User: A phenylalanine on a target loop sits amid both helices of a 65-residue minibinder. The target is a formamidopyrimidine-DNA glycosylase catalytic domain-containing protein from Chitinophagales.

Target: MPEGPSILHLRSELLPFKNKIVKKAGGYGPMPTKWINGKRLLDISTWGKHLLLVFPNGTVRVHLGLFGEVIINERKKINRSFFLEFAKDEINGYVVGAEKLKASPEEVYDWRVDILSKDFDADYIKI

Starting binder: MSLEEMAEMMIEEFWEFMDELQMYIYNQLKRKGLADSPEAKEAAMELLSNIEESFMKALEEMANQ

Co-folded model of the target and the binder:
């Protein structure tokens, strides 16, 4: 299993991409990625063993699992499961899961209280 | 249930299965003393990525029929 220190190290490696515009997102994974194209990466955080990539119109939760890797400006011979391409750099995920969160990272962890007070707004990020 | 809803359910179940498969592969490598072998890890990643990509291609082909 990926250890917590390794996911925090990955976040620190990705911080230089904060506030940069994604030119193209993609990968063979099941999450549609077109909604990310042209959007500014607003923040990079972690939640447990997950990496969170925050955009104005949604948050991507990336989990590496037991074999997944996220690498910068390098490509393996296998196809990327999820990637972000910027003007001069790229972030490449291999054997990672990526999904669009229906609520903000804080709301996901505390949603029980907030859902009871806003019972129809659990999915504030809608497509 | 619509075809789209069925496909979404199958995708969710597949990715849960893939989590279990990764755990199984990791435990087999660990039993053989290969969990830290770069070559074994790379082979596992190649296998896993091929399975995942093949599943997605199959679903795409079914949706386009």
């Amino acid at each position: 299993m990926p250890e917590g220190p390794s996911i925090l190290h990955l976040r620190s490696e990705l911080l230089p991409f904060k506030n940069k515009i994604v030119k193209k997102a993609g990968g063979y994974g099941p999450m549609p990625t077109k909604w990310i194209n042209g959007k500014r990466l607003l923040d990079i955080s972690t939640w447990g063993k997950h990496l969170l990539l925050v955009f104005p119109n949604g948050t991507v939760r990336v989990h590496l699992g037991l074999f997944g890797e996220v690498i910068i400006n390098e490509r393996k011979k296998i196809n990327r499961s999820f990637f972000l391409e910027f003007a001069k750099d790229e972030i490449n995920g291999y054997v990672v899961g990526a999904e669009k969160l229906k609520a903000s990272p804080e709301e996901v962890y505390d949603w029980r209280v907030d859902i009871l007070s806003k019972d129809f707004d659990a999915d504030y990020i809608k497509i | 249930m619509s075809l789209e809803e069925m496909a979404e359910m199958m995708i969710e179940e597949f990715w849960e299965f893939m989590d279990e498969l990764q755990m199984y592969i990791y435990n087999q490598l660990k039993r053989k003393g290969l969990a830290d072998s770069p070559e074994a890890k790379e082979a596992a990643m190649e296998l896993l990525s091929n399975i995942e990509e093949s599943f997605m291609k199959a679903l795409e082909e079914m949706a386009n029929q």

Model: That is the target's Phe67, beside Leu66. All structures and binding outcomes here are computed, not measured. Each step mutates the incumbent, the best binder so far, and is compared with it.

User: What do A44V and L48Y do?

Model: They come out behind in the prediction. Both still touch target Phe67, but binder Ile25 loses it, perhaps through crowding.

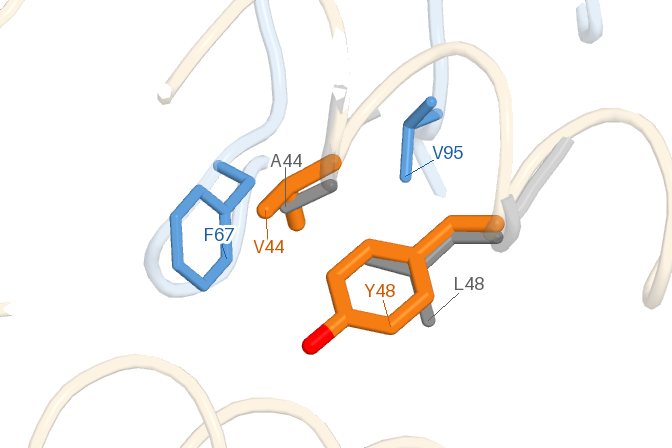
A44V and L48Y near target Phe67 and Val95, with old side chains gray, new ones orange and target residues blue. These views use one predicted model apiece and draw its polar contacts as dashes; some don't hold up in repeat predictions, and the text doesn't count them.

User: And E52M with E53Q?

Model: The pair is predicted to improve binding and becomes the incumbent. Binder Met52 gives up a hydrogen bond to target Tyr28 but packs against both that ring and Val95, plausibly suiting a nonpolar patch. Binder Gln53 keeps the hydrogen bond to target Asn79, and binder Asp19 gains one to target His63. Neither mutation can be credited alone.

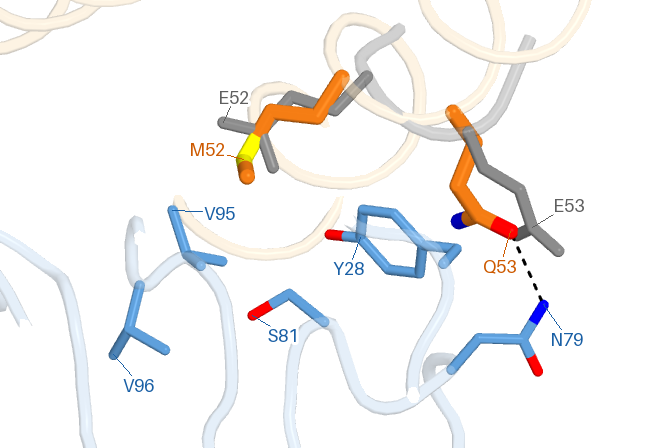
E52M and E53Q with target Tyr28, Asn79 and Val95.

User: What about Q22Y and Q53E?

Model: The design is far less likely to bind, by the model. Binder Tyr22 loses glutamine's hydrogen bonding to the backbone of target Leu66 and Phe67, and the binder shifts. Its Glu53 keeps the old contacts, so suspicion leans toward position 22.

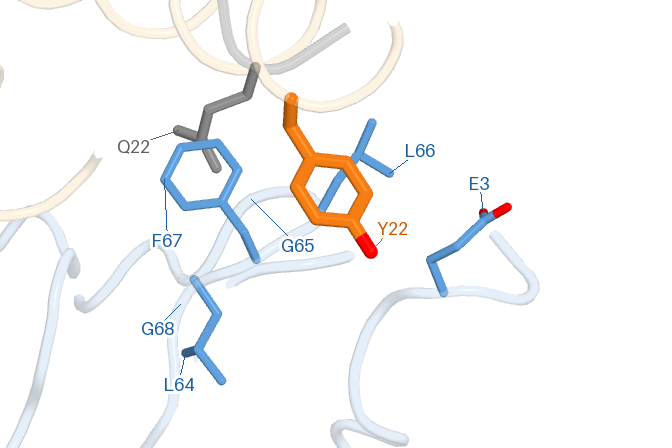
Q22Y beside target Leu66 and Phe67.

User: How does M56S fare?

Model: It comes out ahead in the prediction and is kept. Methionine lay against target Tyr28, Gly29 and Pro30; serine instead hydrogen-bonds to the Tyr28 backbone. The smaller residue may let the binder settle differently, since its Glu8 and Asp19 gain salt bridges to target Lys102 and Lys49.

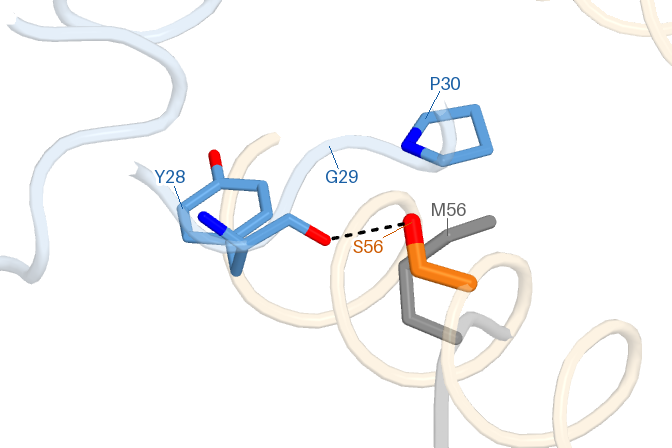
M56S with target Tyr28, Gly29 and Pro30.

User: W15Y together with L48Y?

Model: Predicted binding is about level, so the incumbent stays. Binder Tyr15 loses tryptophan's hydrogen bond to target Glu99 but touches His63. With Tyr48 present, binder Ile25 again loses target Phe67, as does binder Leu29. A new salt bridge from binder Glu16 to target Lys49 may compensate.

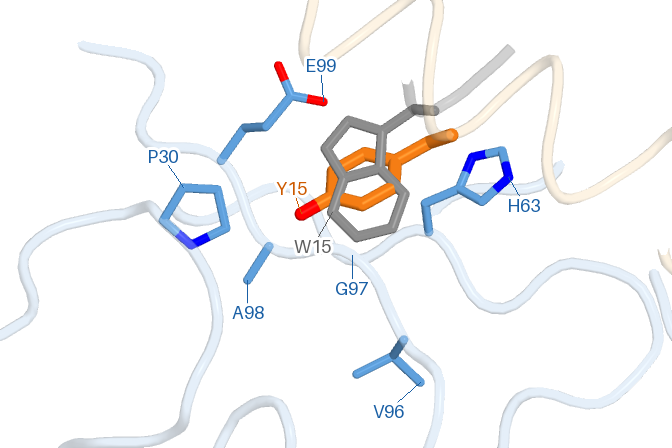
W15Y near target His63, Gly97 and Glu99.

User: What happens with M52L?

Model: It is predicted to weaken binding. Methionine spans target Tyr28, Val95 and Val96, while leucine touches only Tyr28. The branched chain apparently lacks the reach.

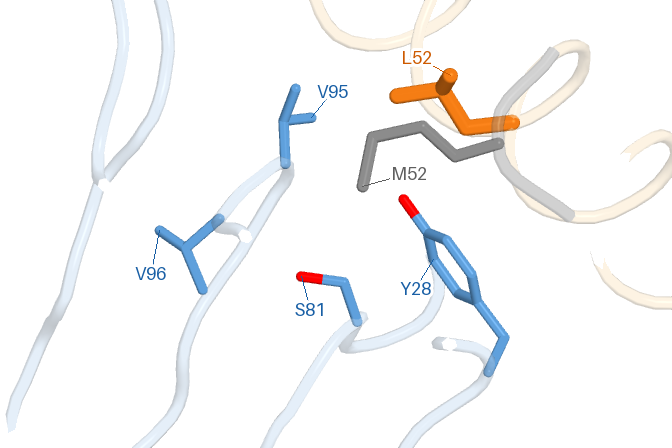
M52L with target Tyr28, Val95 and Val96.

User: And E46M?

Model: That comes out behind in the prediction. Both side chains rest on target Ile78, so the contacts leave this unexplained.

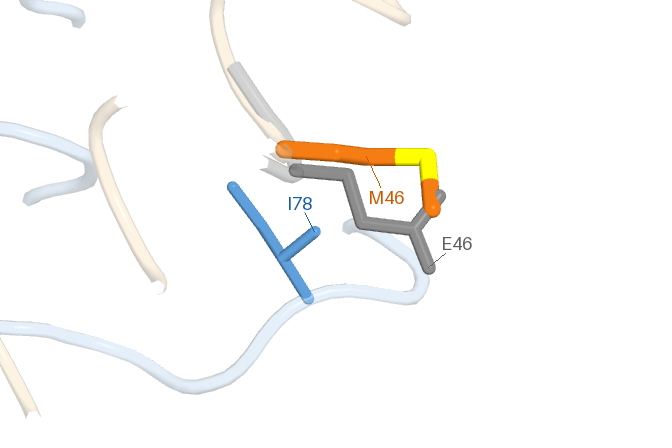
E46M beside target Ile78.

User: How about M23K with M52F?

Model: They are predicted to impair binding severely. Binder Lys23 still touches target Leu66, but brings a charge to a nonpolar neighbor. Binder Phe52 keeps target Tyr28 and Val95 but misses Val96, and the salt bridges to target Lys102 and Lys49 vanish. Either mutation could be responsible.

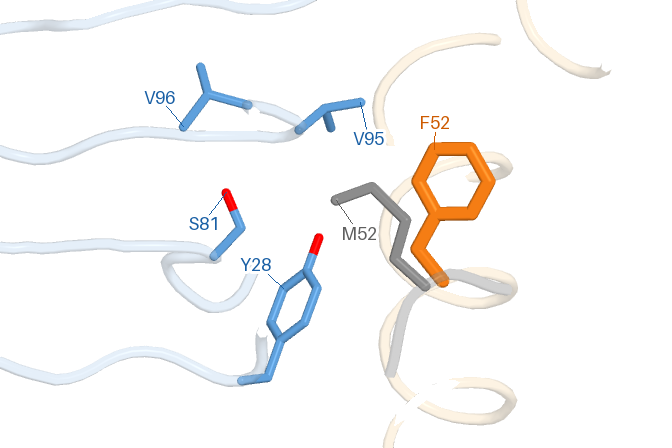
M52F with target Tyr28, Val95 and Val96.

User: And M52Y alone?

Model: It comes out far behind in the prediction. Tyrosine adds contacts with target Gly29, Pro30 and Ser81 and hydrogen-bonds to the Val96 backbone, yet the same salt bridges disappear. A rigid ring may gain local contacts at the expense of the wider fit.

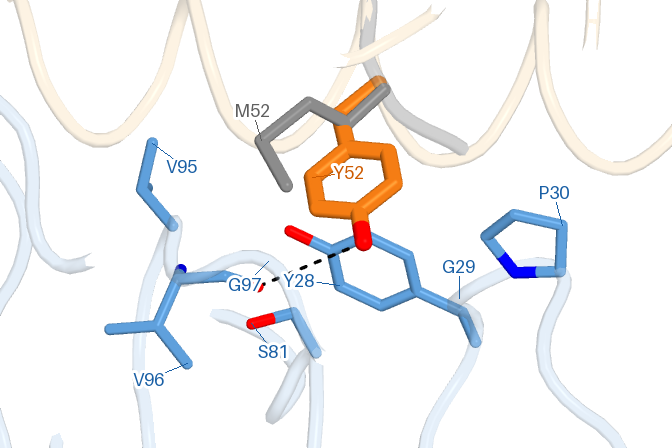
M52Y among target Tyr28, Pro30, Ser81, Val95 and Val96.

User: What do M9K and W15R do?

Model: Together they are predicted to strengthen binding, giving a new incumbent. Binder Arg15 replaces tryptophan's hydrogen bond to target Glu99 with a salt bridge and leans on His63. That pairing may outweigh the like charge of nearby target Arg61 and the lost bridge to Lys49. Binder position 9 makes no lasting contact either way, though its share is not isolated.

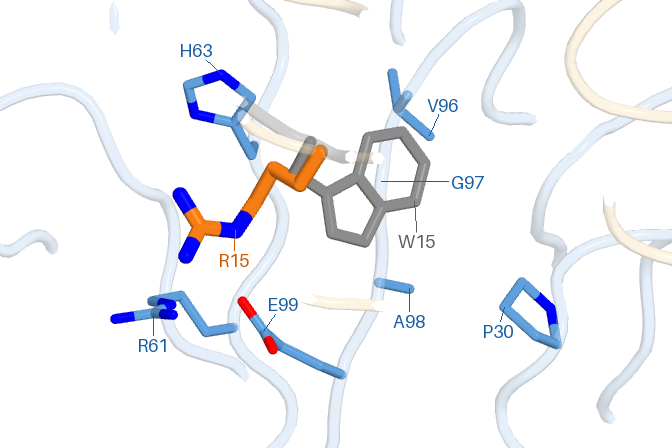
W15R with target Arg61, His63 and Glu99.

User: What about M52T?

Model: By the model, it is much less likely to bind. Threonine keeps target Tyr28 but loses Val95, and binder Met45 leaves target Phe67. Like leucine, it seems too short to span the patch.

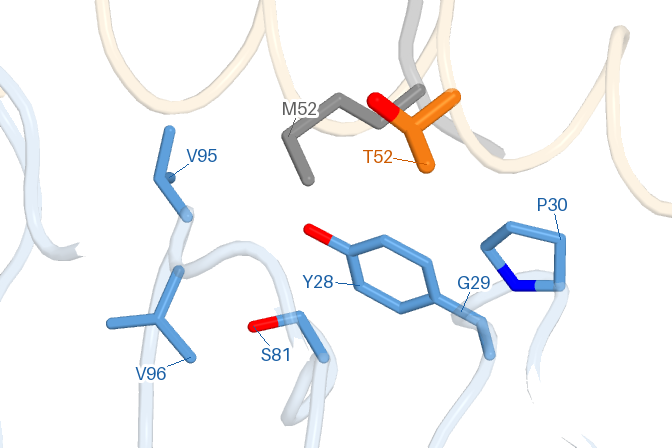
M52T with target Tyr28 and Val95.

User: A7M and E13G?

Model: The prediction hardly moves, and neither is kept. These binder positions have no stable contact with the target before or after.

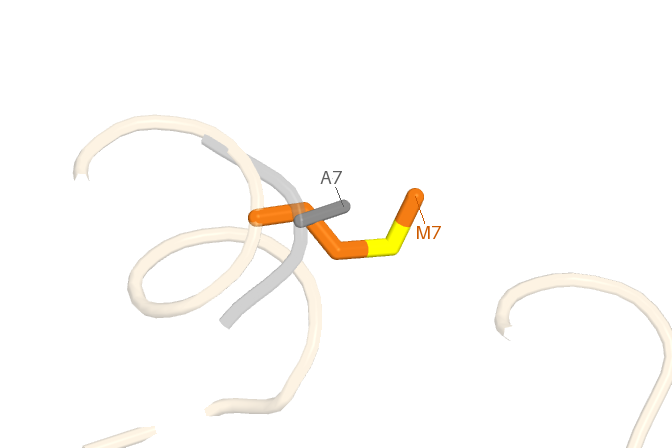
A7M, with no target residue close enough to draw.

User: L21Y and L29M?

Model: They roughly tie with the incumbent in the prediction, so it stands. Binder position 21 stays off the interface, and Met29 supplies a nonpolar contact with target Phe67, as leucine did.

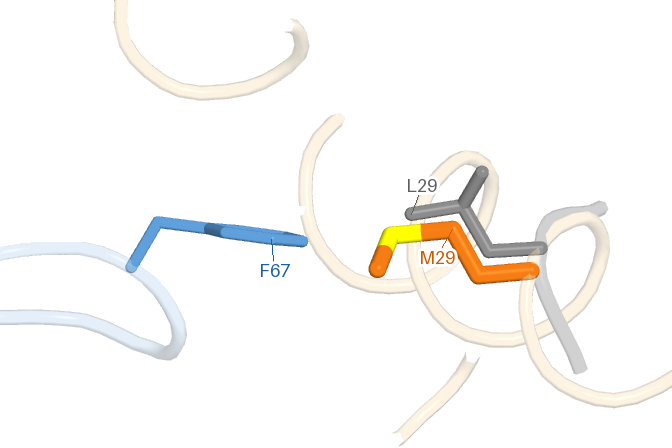
L29M beside target Phe67.

User: What if M52T comes with Q53N?

Model: Binding is predicted to weaken sharply. Binder Thr52 again misses target Val95, and the shorter Asn53 loses the hydrogen bond to target Asn79. M52T alone already carries a large penalty, so the cost of Q53N is unclear.

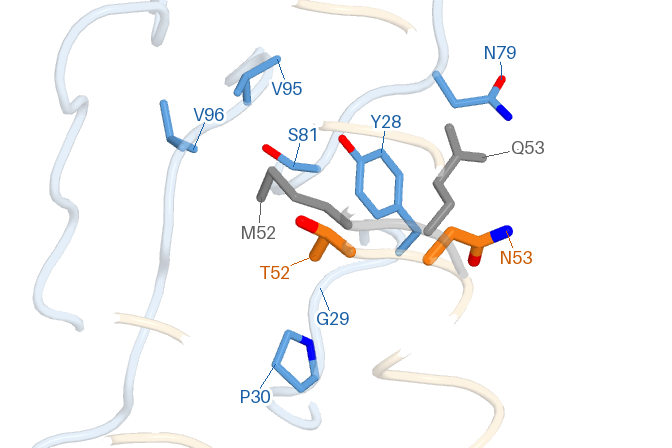
M52T and Q53N with target Tyr28, Asn79 and Val95.

User: And I25E with E46G?

Model: Predicted binding is essentially unchanged, and the incumbent remains. Binder Glu25 still touches target Phe67, perhaps through its methylene groups, while binder Gly46 only grazes target Ile78. Neither original side chain looks essential.

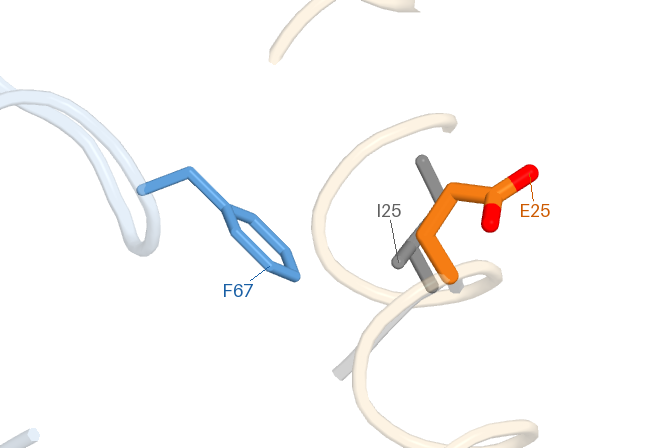
I25E beside target Phe67.

User: How do Q22I and Q53E fare?

Model: They fall far behind in the prediction. Binder Ile22 touches target Leu66 and Phe67, but its side chain cannot hydrogen-bond to their backbone, and the contacts with target His63 go too. Binder Glu53 keeps its partners. This again implicates losing binder Gln22, although Q53E accompanies both replacements.

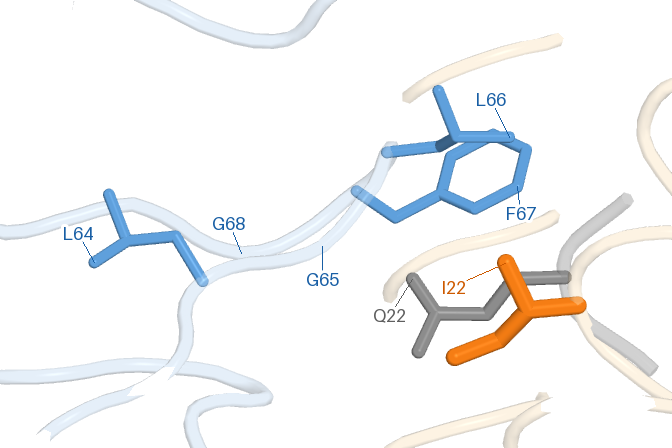
Q22I beside target Leu66 and Phe67.

User: What about A7M by itself?

Model: It makes little predicted difference and is not kept. Like alanine, the methionine has no persistent target contact.

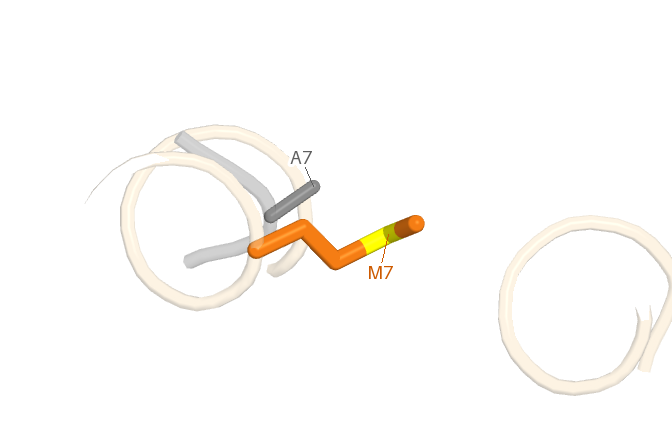
A7M, with no target residue near enough to show.

User: And E8R with D19P?

Model: The pair is predicted to impair binding. Binder Arg8 loses glutamate's salt bridge to target Lys102, and binder Pro19 loses aspartate's hydrogen bond to target His63. Proline may also distort the helix, but the effects cannot be separated.

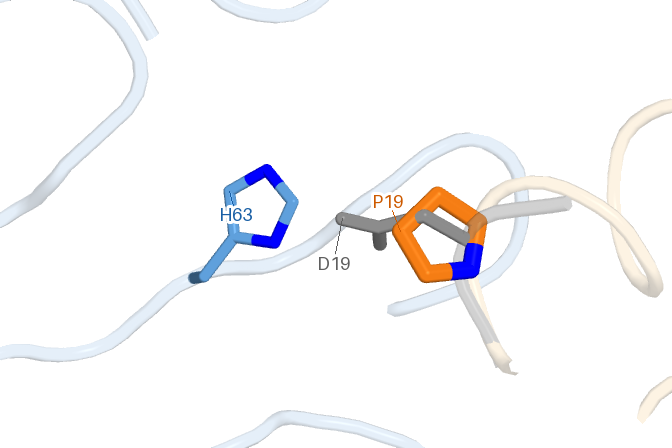
D19P near target His63.

User: Which design is best overall?

Model: The incumbent carrying M9K, W15R, E52M, E53Q and M56S. It comes out far ahead of the start in the prediction, with a confidently modeled interface.

Its sequence: MSLEEMAEKMIEEFREFMDELQMYIYNQLKRKGLADSPEAKEAAMELLSNIMQSFSKALEEMANQ

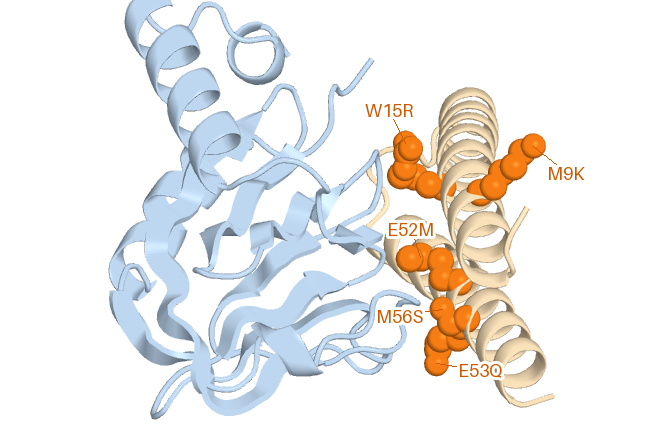
The final complex, with the target pale blue, the binder pale orange and side chains that differ from the start as orange spheres.

User: So what does this target want from a binder?

Model: The predictions favor largely nonpolar cover for target Leu66 and Phe67, supplied by binder Met23, Tyr26, Leu29, Ala44, Met45 and Leu48, with Gln22 hydrogen-bonding to that loop's backbone. At binder position 52, they favor a long, flexible, nonpolar chain spanning target Tyr28 and Val95, and at 56 a small hydrogen-bonding residue for the Tyr28 backbone.

Around these, the favored design pairs binder Glu8 with target Lys102, Arg15 with target Glu99, Asp19 with target His63, and Gln53 with target Asn79, though none is tested alone.

The predictions argue against short, branched or aromatic residues at binder position 52, and against methionine at 46. On evidence from paired mutations only, they also discourage replacing binder Gln22, enlarging 44 and 48 together, and giving up Glu8 and Asp19.